Substitutions in an antibody Fv directed at a Streptomyces XRE family regulator

The target was an XRE family transcriptional regulator from Streptomyces, possibly a single domain of the full protein.

Target sequence: MAKARRTRPVAAEVRDEYAATRLRHELGFAVRTRRIELGLSQEEVGRRAHMTQSAVARFEAGGTVPSLPVLDRLAGALQLDLRVEMTPHAAGA

The site comprised helical surfaces and a short connecting loop. The binder was an antibody Fv with a heavy chain (HC) and a light chain (LC).

Starting design: VH: QVQLVQSGAEVKKPGASVKVSCKAFGYTFTSDQIHWVRQAPGQGLEWVGWINPKLGKTNYAQKFQGRVTMTRDTSISTAYMELSRLRSDDTAVYYCARFDLKLLISDIWGQGTMVTVSS VL: DIQMTQSPSSVSASVGDRVTIACRASESIAGYLNWYQQRPGKAPQLLIYAASRLQSGVPSRFSGSGSGTDFTLTINSLQPEDFATYYCQQDLTSPYTFGGGTKLEIK

Predicted complex (target, then binder):
């Protein structure tokens, strides 16, 4: 759940926390989908990305906040190109 | 219609092997995995393994490692599961199921193949 | 392997009743939990995936909830066709283990 902050509206912090949680789950599902497309076990992906099988499983489940180096190794293991974009909110257009 | 049609019932003696087929209709066979699940009479469901038909890669439950072999023939959209060194506790209905890569779920199941192992 | 424990193993109920079935994983599986219905002599059919999402064509009287280790399948207003055996299954990590099943019988 969102945490109240003294300088921010509660609704804004709730939206921010929800968006971050959603992103973790979407990223985990994308990795899981790609791994299965390639016919790989979680153990094999872990070996390629220098991660344990349990760490791969936790990431797929949306349970970890990955660093960019971890994401890059994972992308390489899955024959993916990592690309990070930030776009303005639609309301600012 | 999307469906999986399995081969007919088999009766085998202990020590023999059985090969069950699962023919896919109505979708691109190489787009999704095939999972195999068995159910002994009066018992629950037990996951056996999967095959990726595009690449031929497999993953087996450890219990079956060394006795199960999953293969496929993409030219006829058919997956196979072979179980060797059969024993009486291998008596079960064997199901194949499509593991849909869009949602990662087993959404279409074959009708099942009864394999009876008796002396 | 992740153990999946279902309870109860059987339940007797009447048409119109509300029934809940529990499934517990031996370690966190997040939301990677499926529910299947199996009528006598038939293949299993997927009811619920991702813990709470209804498969296409499944009546809305079925619902799923839970995350982590504790999950529930709820059937509101039982119909005659709902008397079957129900299985949970985790699909986070292979082997994709099933619960032992819950047989729902007419009272």
């Amino acid at each position: 759940m969102a945490k109240a902050r003294r300088t921010r509206p509660v609704a804004a912090e709730v939206r921010d926390e929800y968006a971050a949680t959603r992103l973790r789950h979407e990223l985990g599902f994308a990795v899981r989908t790609r791994r299965i497309e390639l016919g790989l076990s979680q153990e094999e992906v872990g070996r390629r990305a220098h991660m344990t099988q349990s760490a791969v499983a936790r990431f797929e489940a949306g349970g970890t906040v990955p660093s960019l180096p971890v994401l890059d190794r994972l992308a390489g293991a899955l024959q993916l190109d990592l690309r990070v974009e930030m776009t303005p909110h639609a309301a600012g257009a | 219609q999307v469906q999986l049609v399995q081969s007919g019932a088999e009766v085998k003696k202990p020590g023999a092997s059985v090969k069950v087929s699962c023919k896919a209709f109505g979708y691109t066979f190489t787009s999704d995995q095939i999972h195999w699940v068995r159910q002994a009479p009066g018992q629950g469901l037990e996951w056996v393994g999967w095959i990726n038909p595009k690449l031929g890669k497999t993953n087996y439950a450890q219990k079956f490692q060394g006795r199960v072999t999953m293969t496929r023939d993409t030219s006829i959209s058919t997956a196979y599961m072979e179980l060797s060194r059969l024993r009486s506790d291998d008596t079960a209905v064997y199901y194949c199921a499509r593991f849909d890569l869009k949602l990662l779920i087993s959404d279409i199941w074959g009708q099942g193949t009864m394999v009876t192992v008796s002396s | 392997d992740i153990q999946m424990t279902q309870s109860p193993s059987s339940v007797s109920a009447s048409v119109g009743d509300r029934v809940t079935i529990a499934c517990r994983a031996s370690e966190s599986i997040a939301g990677y939990l499926n529910w299947y219905q199996q009528r006598p002599g038939k293949a299993p059919q997927l009811l619920i995936y991702a813990a709470s999402r209804l498969q296409s064509g499944v009546p809305s009287r079925f619902s799923g909830s839970g995350s982590g280790t504790d999950f529930t399948l709820t059937i509101n207003s039982l119909q005659p066709e709902d008397f079957a055996t129900y299985y949970c299954q985790q699909d986070l990590t292979s082997p994709y283990t099933f619960g032992g099943g819950t047989k729902l019988e007419i009272k």

Residues were numbered sequentially along each chain, not by an antibody scheme. The HC lay against target Phe29, Ile36 and the stretch leading to Gly39, while the LC met target Arg32, Gln42 and Ala61. All structures and changes in binding were computational predictions, and none was tested experimentally. Each variant was built from and compared with the template, the best design up to that point.

LC Asp91 to Ser, in CDR-L3, underperformed in silico. The aspartate had hydrogen-bonded through its backbone to target Arg32, and the variant could not be placed reliably. Serine retains that backbone, so the loss may have reflected removal of a negative charge near the arginine.

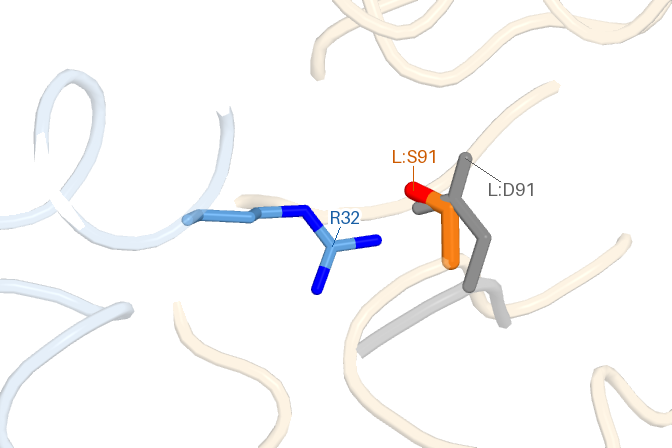
LC Asp91 to Ser is overlaid on the template's pose near target Arg32, with the old side chain gray, the new one orange and the target blue. Only one of the repeated predictions is pictured each time, with dashes for its possible hydrogen bonds; the text counts only contacts that most of the models share.

LC Tyr32 to Leu, in CDR-L1, also underperformed. The tyrosine had rested against target Arg32 and Ala61 and hydrogen-bonded to the Glu60 backbone. No dependable binding mode emerged with leucine, which may have been a poor replacement for a flat ring beside arginine.

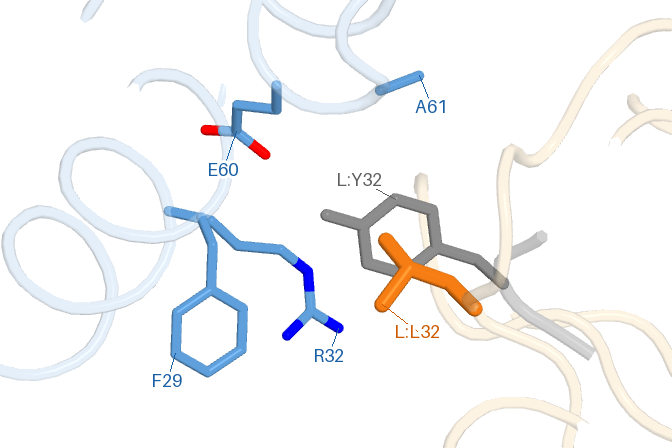
LC Tyr32 to Leu is shown with target Phe29, Arg32, Glu60 and Ala61.

HC Leu55 to Asn, in CDR-H2, performed on a par with the template and was not retained. A nonpolar contact with target Leu38 gave way to a hydrogen bond to its backbone, apparently an even trade. HC Lys57 also shifted from target Gly39 to Leu40.

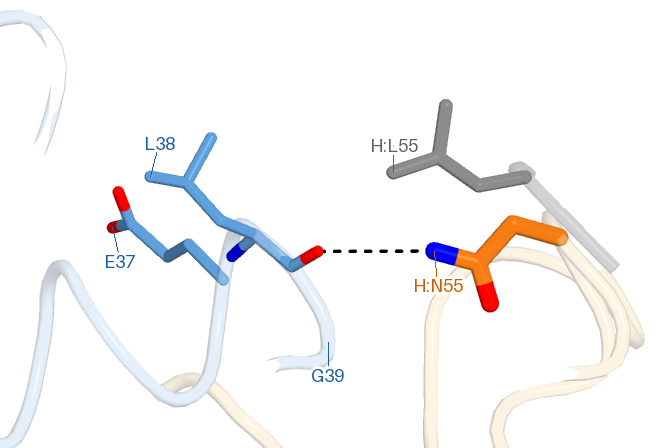
HC Leu55 to Asn is shown with target Glu37, Leu38 and Gly39.

Changing LC Leu92 to Glu gave a variant that underperformed. The leucine had touched target Ala61 while its backbone hydrogen-bonded to Arg32 and Gln42. The new complex was too uncertain to interpret, although a carboxylate would plausibly suit the alanine's methyl group poorly.

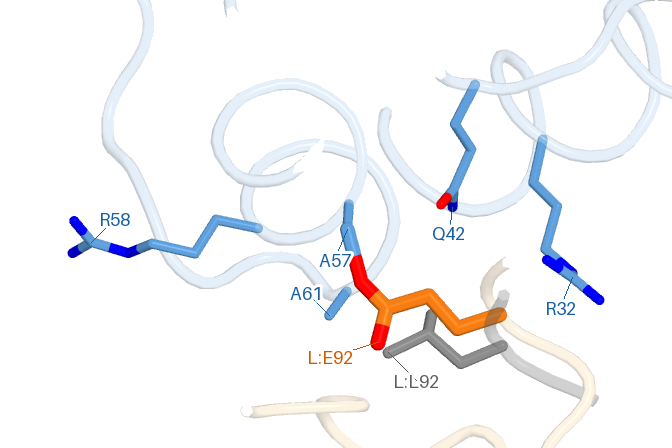
LC Leu92 to Glu is shown with target Arg32, Gln42, Ala57 and Ala61.

LC Tyr32 to Trp underperformed in silico. The tyrosine's contacts with target Arg32, Glu60 and Ala61 gave way to an ill-defined interface. Aromatic character alone thus appeared insufficient, and the larger indole may have fitted badly.

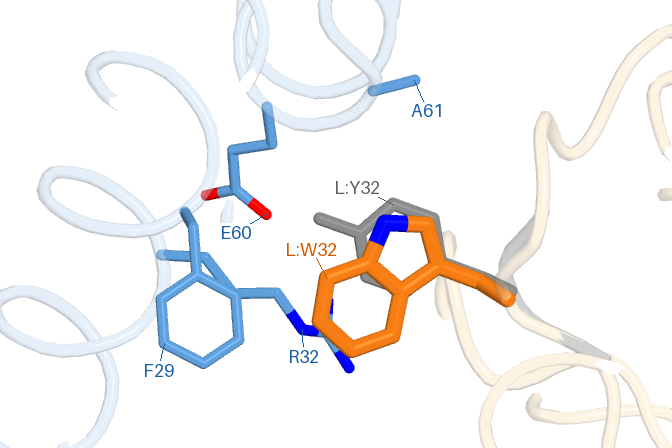
LC Tyr32 to Trp is shown with target Phe29, Arg32, Glu60 and Ala61.

In CDR-H3, HC Leu104 to Asp underperformed. The leucine had nestled among target Phe29, Arg32 and Ile36, whereas the variant had no reliable orientation. Burying a charge against this largely nonpolar patch was probably costly.

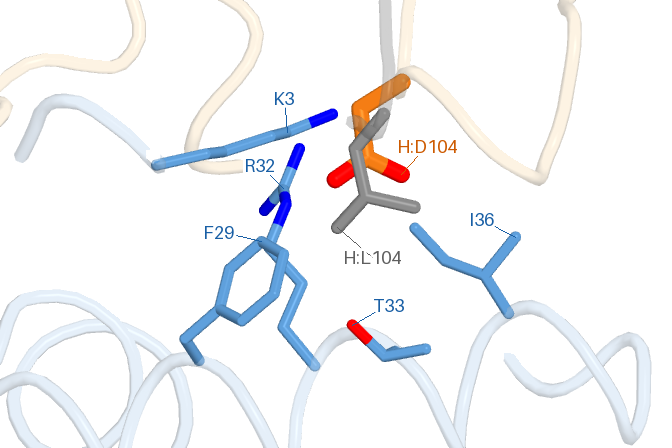
HC Leu104 to Asp is shown with target Phe29, Arg32, Thr33 and Ile36.

Together, HC Leu103 to Val and HC Leu104 to Tyr roughly matched the template, and neither was kept. Position 103 made no persistent target contact with either side chain. The tyrosine stayed on target Ile36 and exchanged Phe29 and Arg32 for Thr33. Elsewhere, LC Thr93 reached target Ala57 and HC Lys57 left target Gly39. The patch seemed to tolerate another large, uncharged residue, at least in this pairing.

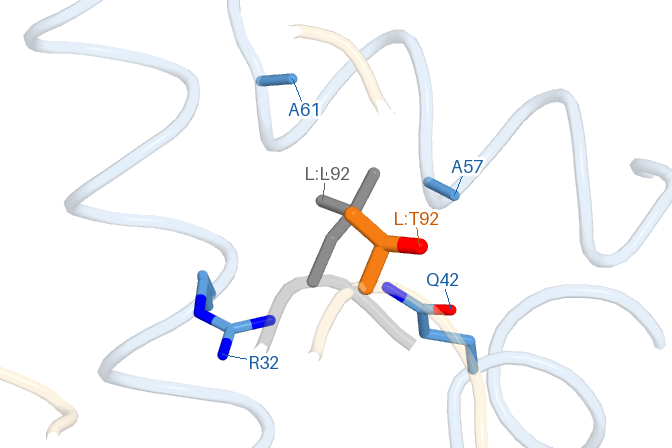
LC Leu92 to Thr is shown with target Arg32, Gln42, Ala57 and Ala61.

Immediately before that pair, LC Leu92 to Thr had underperformed the same template. No trustworthy arrangement replaced the leucine's contact with target Ala61 and its backbone bonds to Arg32 and Gln42. Since neutral threonine and charged glutamate both fell short, the position appeared to favor leucine's nonpolar bulk.

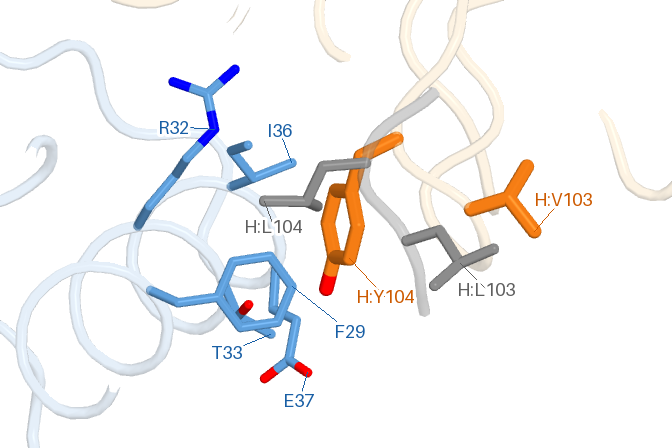
HC Leu103 to Val and HC Leu104 to Tyr are shown with target Phe29, Arg32, Thr33 and Ile36.

HC Lys57 to Leu made no appreciable difference in silico and was not carried forward. The lysine had contacted target Gly39 but lay near the like charge of Arg48, while leucine only grazed Leu38 and Gly39. Any relief of repulsion may have been offset by looser contact.

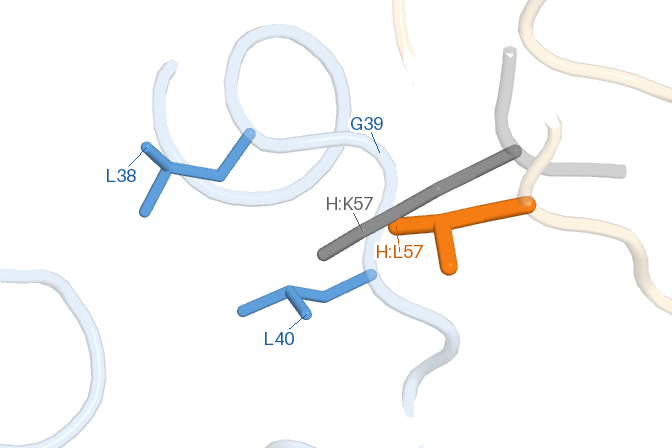
HC Lys57 to Leu is shown with target Leu38, Gly39 and Leu40.

LC Tyr32 to Phe outperformed the starting design in silico and became the template. The ring remained against target Arg32 and Ala61, and the hydrogen bond to the Glu60 backbone disappeared with the hydroxyl. Alongside the leucine and tryptophan results, this suggested that a single six-membered ring fitted best, and that the hydroxyl did not repay the cost of leaving water.

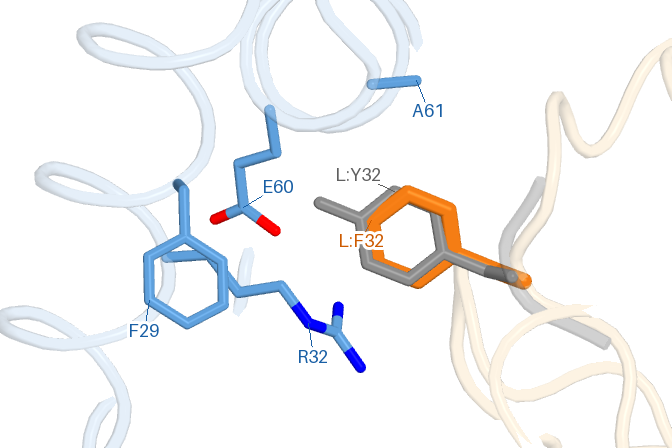
LC Tyr32 to Phe is shown with target Phe29, Arg32, Glu60 and Ala61.

On this template, LC Thr93 to Asp underperformed. The threonine had hydrogen-bonded to target Gln42 and Gln53. Loss of those bonds may have contributed, but the variant's placement was too uncertain to establish this.

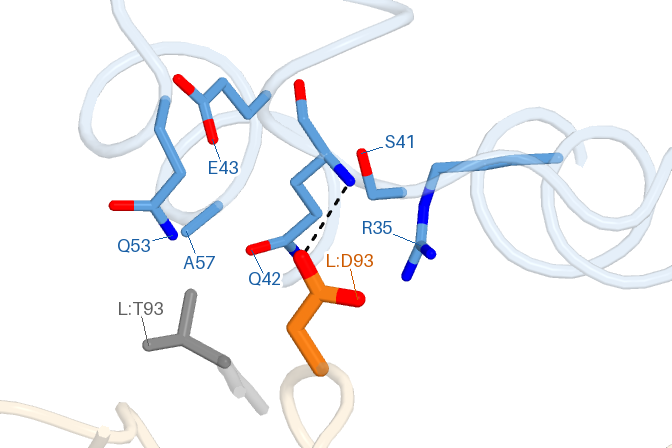
LC Thr93 to Asp is shown with target Arg35, Ser41, Gln42 and Gln53.

HC Asn52 to Val, in CDR-H2, outperformed the template and was carried forward. In that template the asparagine had contacted only target Gly39, and valine lightly brushed Ile36, Glu37 and Gly39. HC Gln33 gained a hydrogen bond to the target Ile36 backbone, while HC Trp50 lost contact with target Gly39 and Leu40, as did LC Leu92 with target Ala61. These mixed changes did not clearly explain the gain.

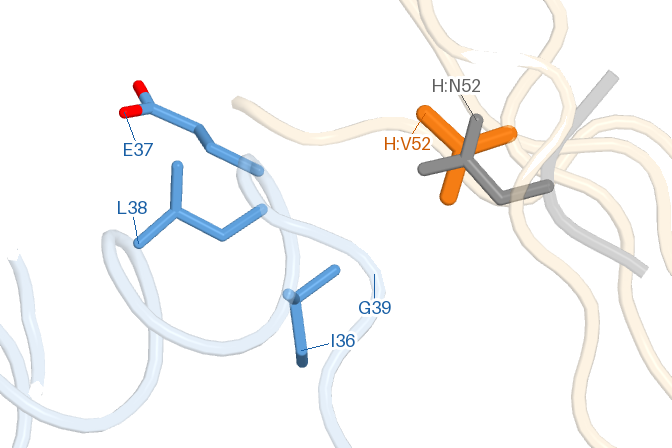
HC Asn52 to Val is shown with target Ile36, Glu37, Leu38 and Gly39.

The variant combining LC Thr93 to Asp with LC Ser94 to Val outperformed in silico and became the template. In place of threonine's hydrogen bonds to target Gln42 and Gln53, aspartate formed a salt bridge with Arg35, bonded to the Gln42 backbone and lay against Ser41 and Gln42. Valine met target Ser41, whereas serine had made no lasting contact. HC Trp50 regained target Gly39 and Leu40, and HC Leu104 added target Thr33. Because the aspartate alone had underperformed on an earlier template, its effect appeared to depend on its surroundings.

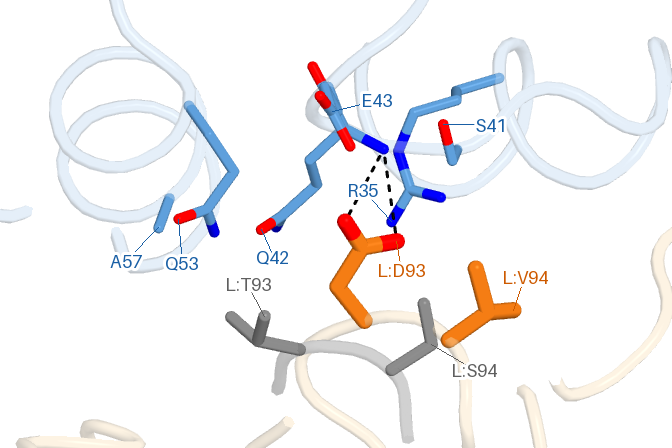
LC Thr93 to Asp and LC Ser94 to Val are shown with target Arg35, Ser41, Gln42 and Gln53.

HC Leu104 to Asp, applied to this template, underperformed by a wide margin. Aspartate still touched target Phe29 and formed a salt bridge with Arg32, but lost leucine's contacts with Thr33 and Ile36. The ion pair apparently could not compensate for the lost nonpolar coverage of the helix.

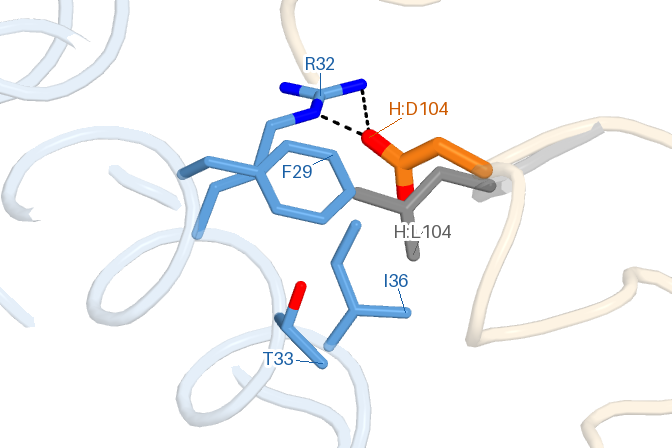
HC Leu104 to Asp is shown with target Phe29, Arg32, Thr33 and Ile36.

Pairing HC Leu104 to Met with LC Phe32 to Trp produced a variant that underperformed. Methionine kept target Phe29, Thr33 and Ile36 but lost Arg32, while tryptophan kept Arg32 and exchanged Ala61 for Phe29. The result agreed with the earlier tryptophan variant, although the methionine's share could not be separated.

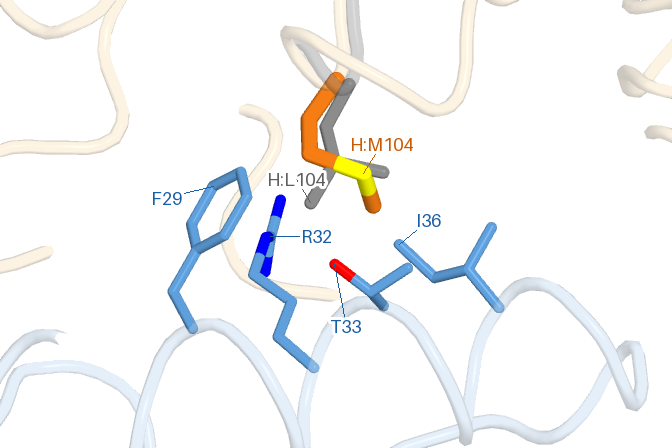
HC Leu104 to Met is shown with target Phe29, Arg32, Thr33 and Ile36.

HC Leu55 to Ile was essentially neutral, leaving the template in place. Both isomers rested on target Leu38, consistent with the tolerance this position had shown for asparagine.

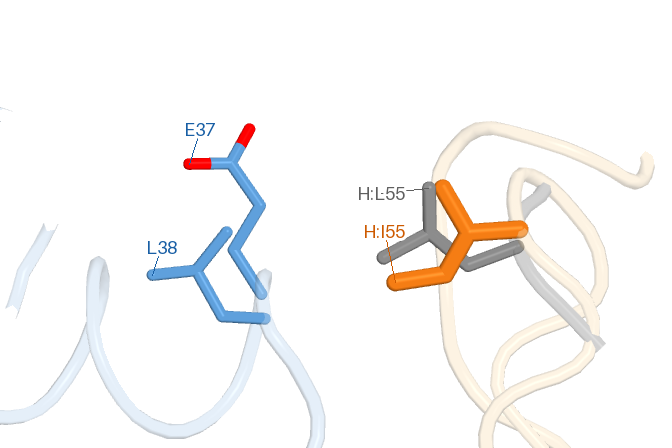
HC Leu55 to Ile is shown with target Glu37 and Leu38.

Reverting LC Asp93 to Thr came out about level with the template, and aspartate was retained. The salt bridge to target Arg35 gave way to hydrogen bonds with Gln42 and Gln53. Also lost were a salt bridge between LC Asp91 and target Arg32, and the contacts of LC Leu92 with target Gln42 and LC Val94 with target Ser41. The result pointed to LC Val94 as the likelier source of the earlier paired gain, though its contact with target Ser41 could not account for that.

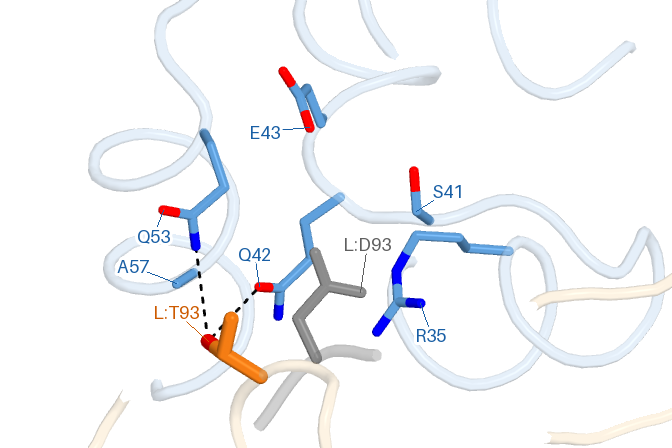
LC Asp93 to Thr is shown with target Arg35, Ser41, Gln42 and Gln53.

The best design of the series carried HC Asn52 to Val, LC Tyr32 to Phe, LC Thr93 to Asp and LC Ser94 to Val. It far outperformed the starting design in silico, and its interface was predicted with confidence.

Final design: VH: QVQLVQSGAEVKKPGASVKVSCKAFGYTFTSDQIHWVRQAPGQGLEWVGWIVPKLGKTNYAQKFQGRVTMTRDTSISTAYMELSRLRSDDTAVYYCARFDLKLLISDIWGQGTMVTVSS VL: DIQMTQSPSSVSASVGDRVTIACRASESIAGFLNWYQQRPGKAPQLLIYAASRLQSGVPSRFSGSGSGTDFTLTINSLQPEDFATYYCQQDLDVPYTFGGGTKLEIK

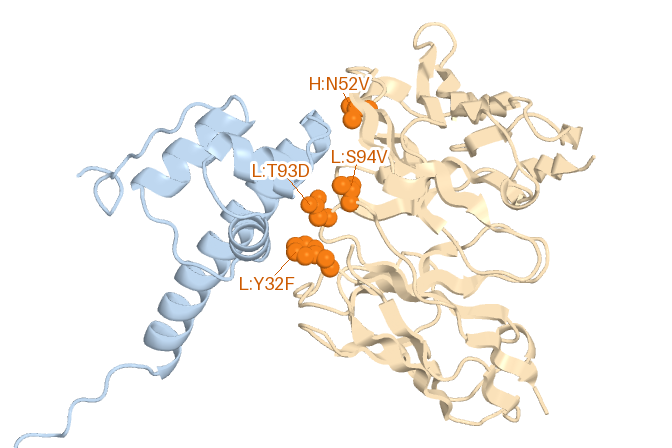
The final complex is shown with the target pale blue, the binder pale orange and the side chains that differ from the start as orange spheres.

Overall, the predictions favored nonpolar coverage of the target helix bearing Phe29 and Ile36, supplied by HC Leu104 together with HC Phe99 and Leu101. Around target Arg32, they favored phenylalanine at LC 32, aspartate at LC 91 and leucine at LC 92. Along the target loop, where HC Trp50 also lay, they favored valine at HC 52 and probably at LC 94. With those valines present, LC 93 accepted either aspartate or threonine, and HC 55 and 57 tolerated the substitutions tried. The predictions disfavored aspartate at HC 104 even when it formed a salt bridge, leucine or tryptophan at LC 32, serine at LC 91, and glutamate or threonine at LC 92.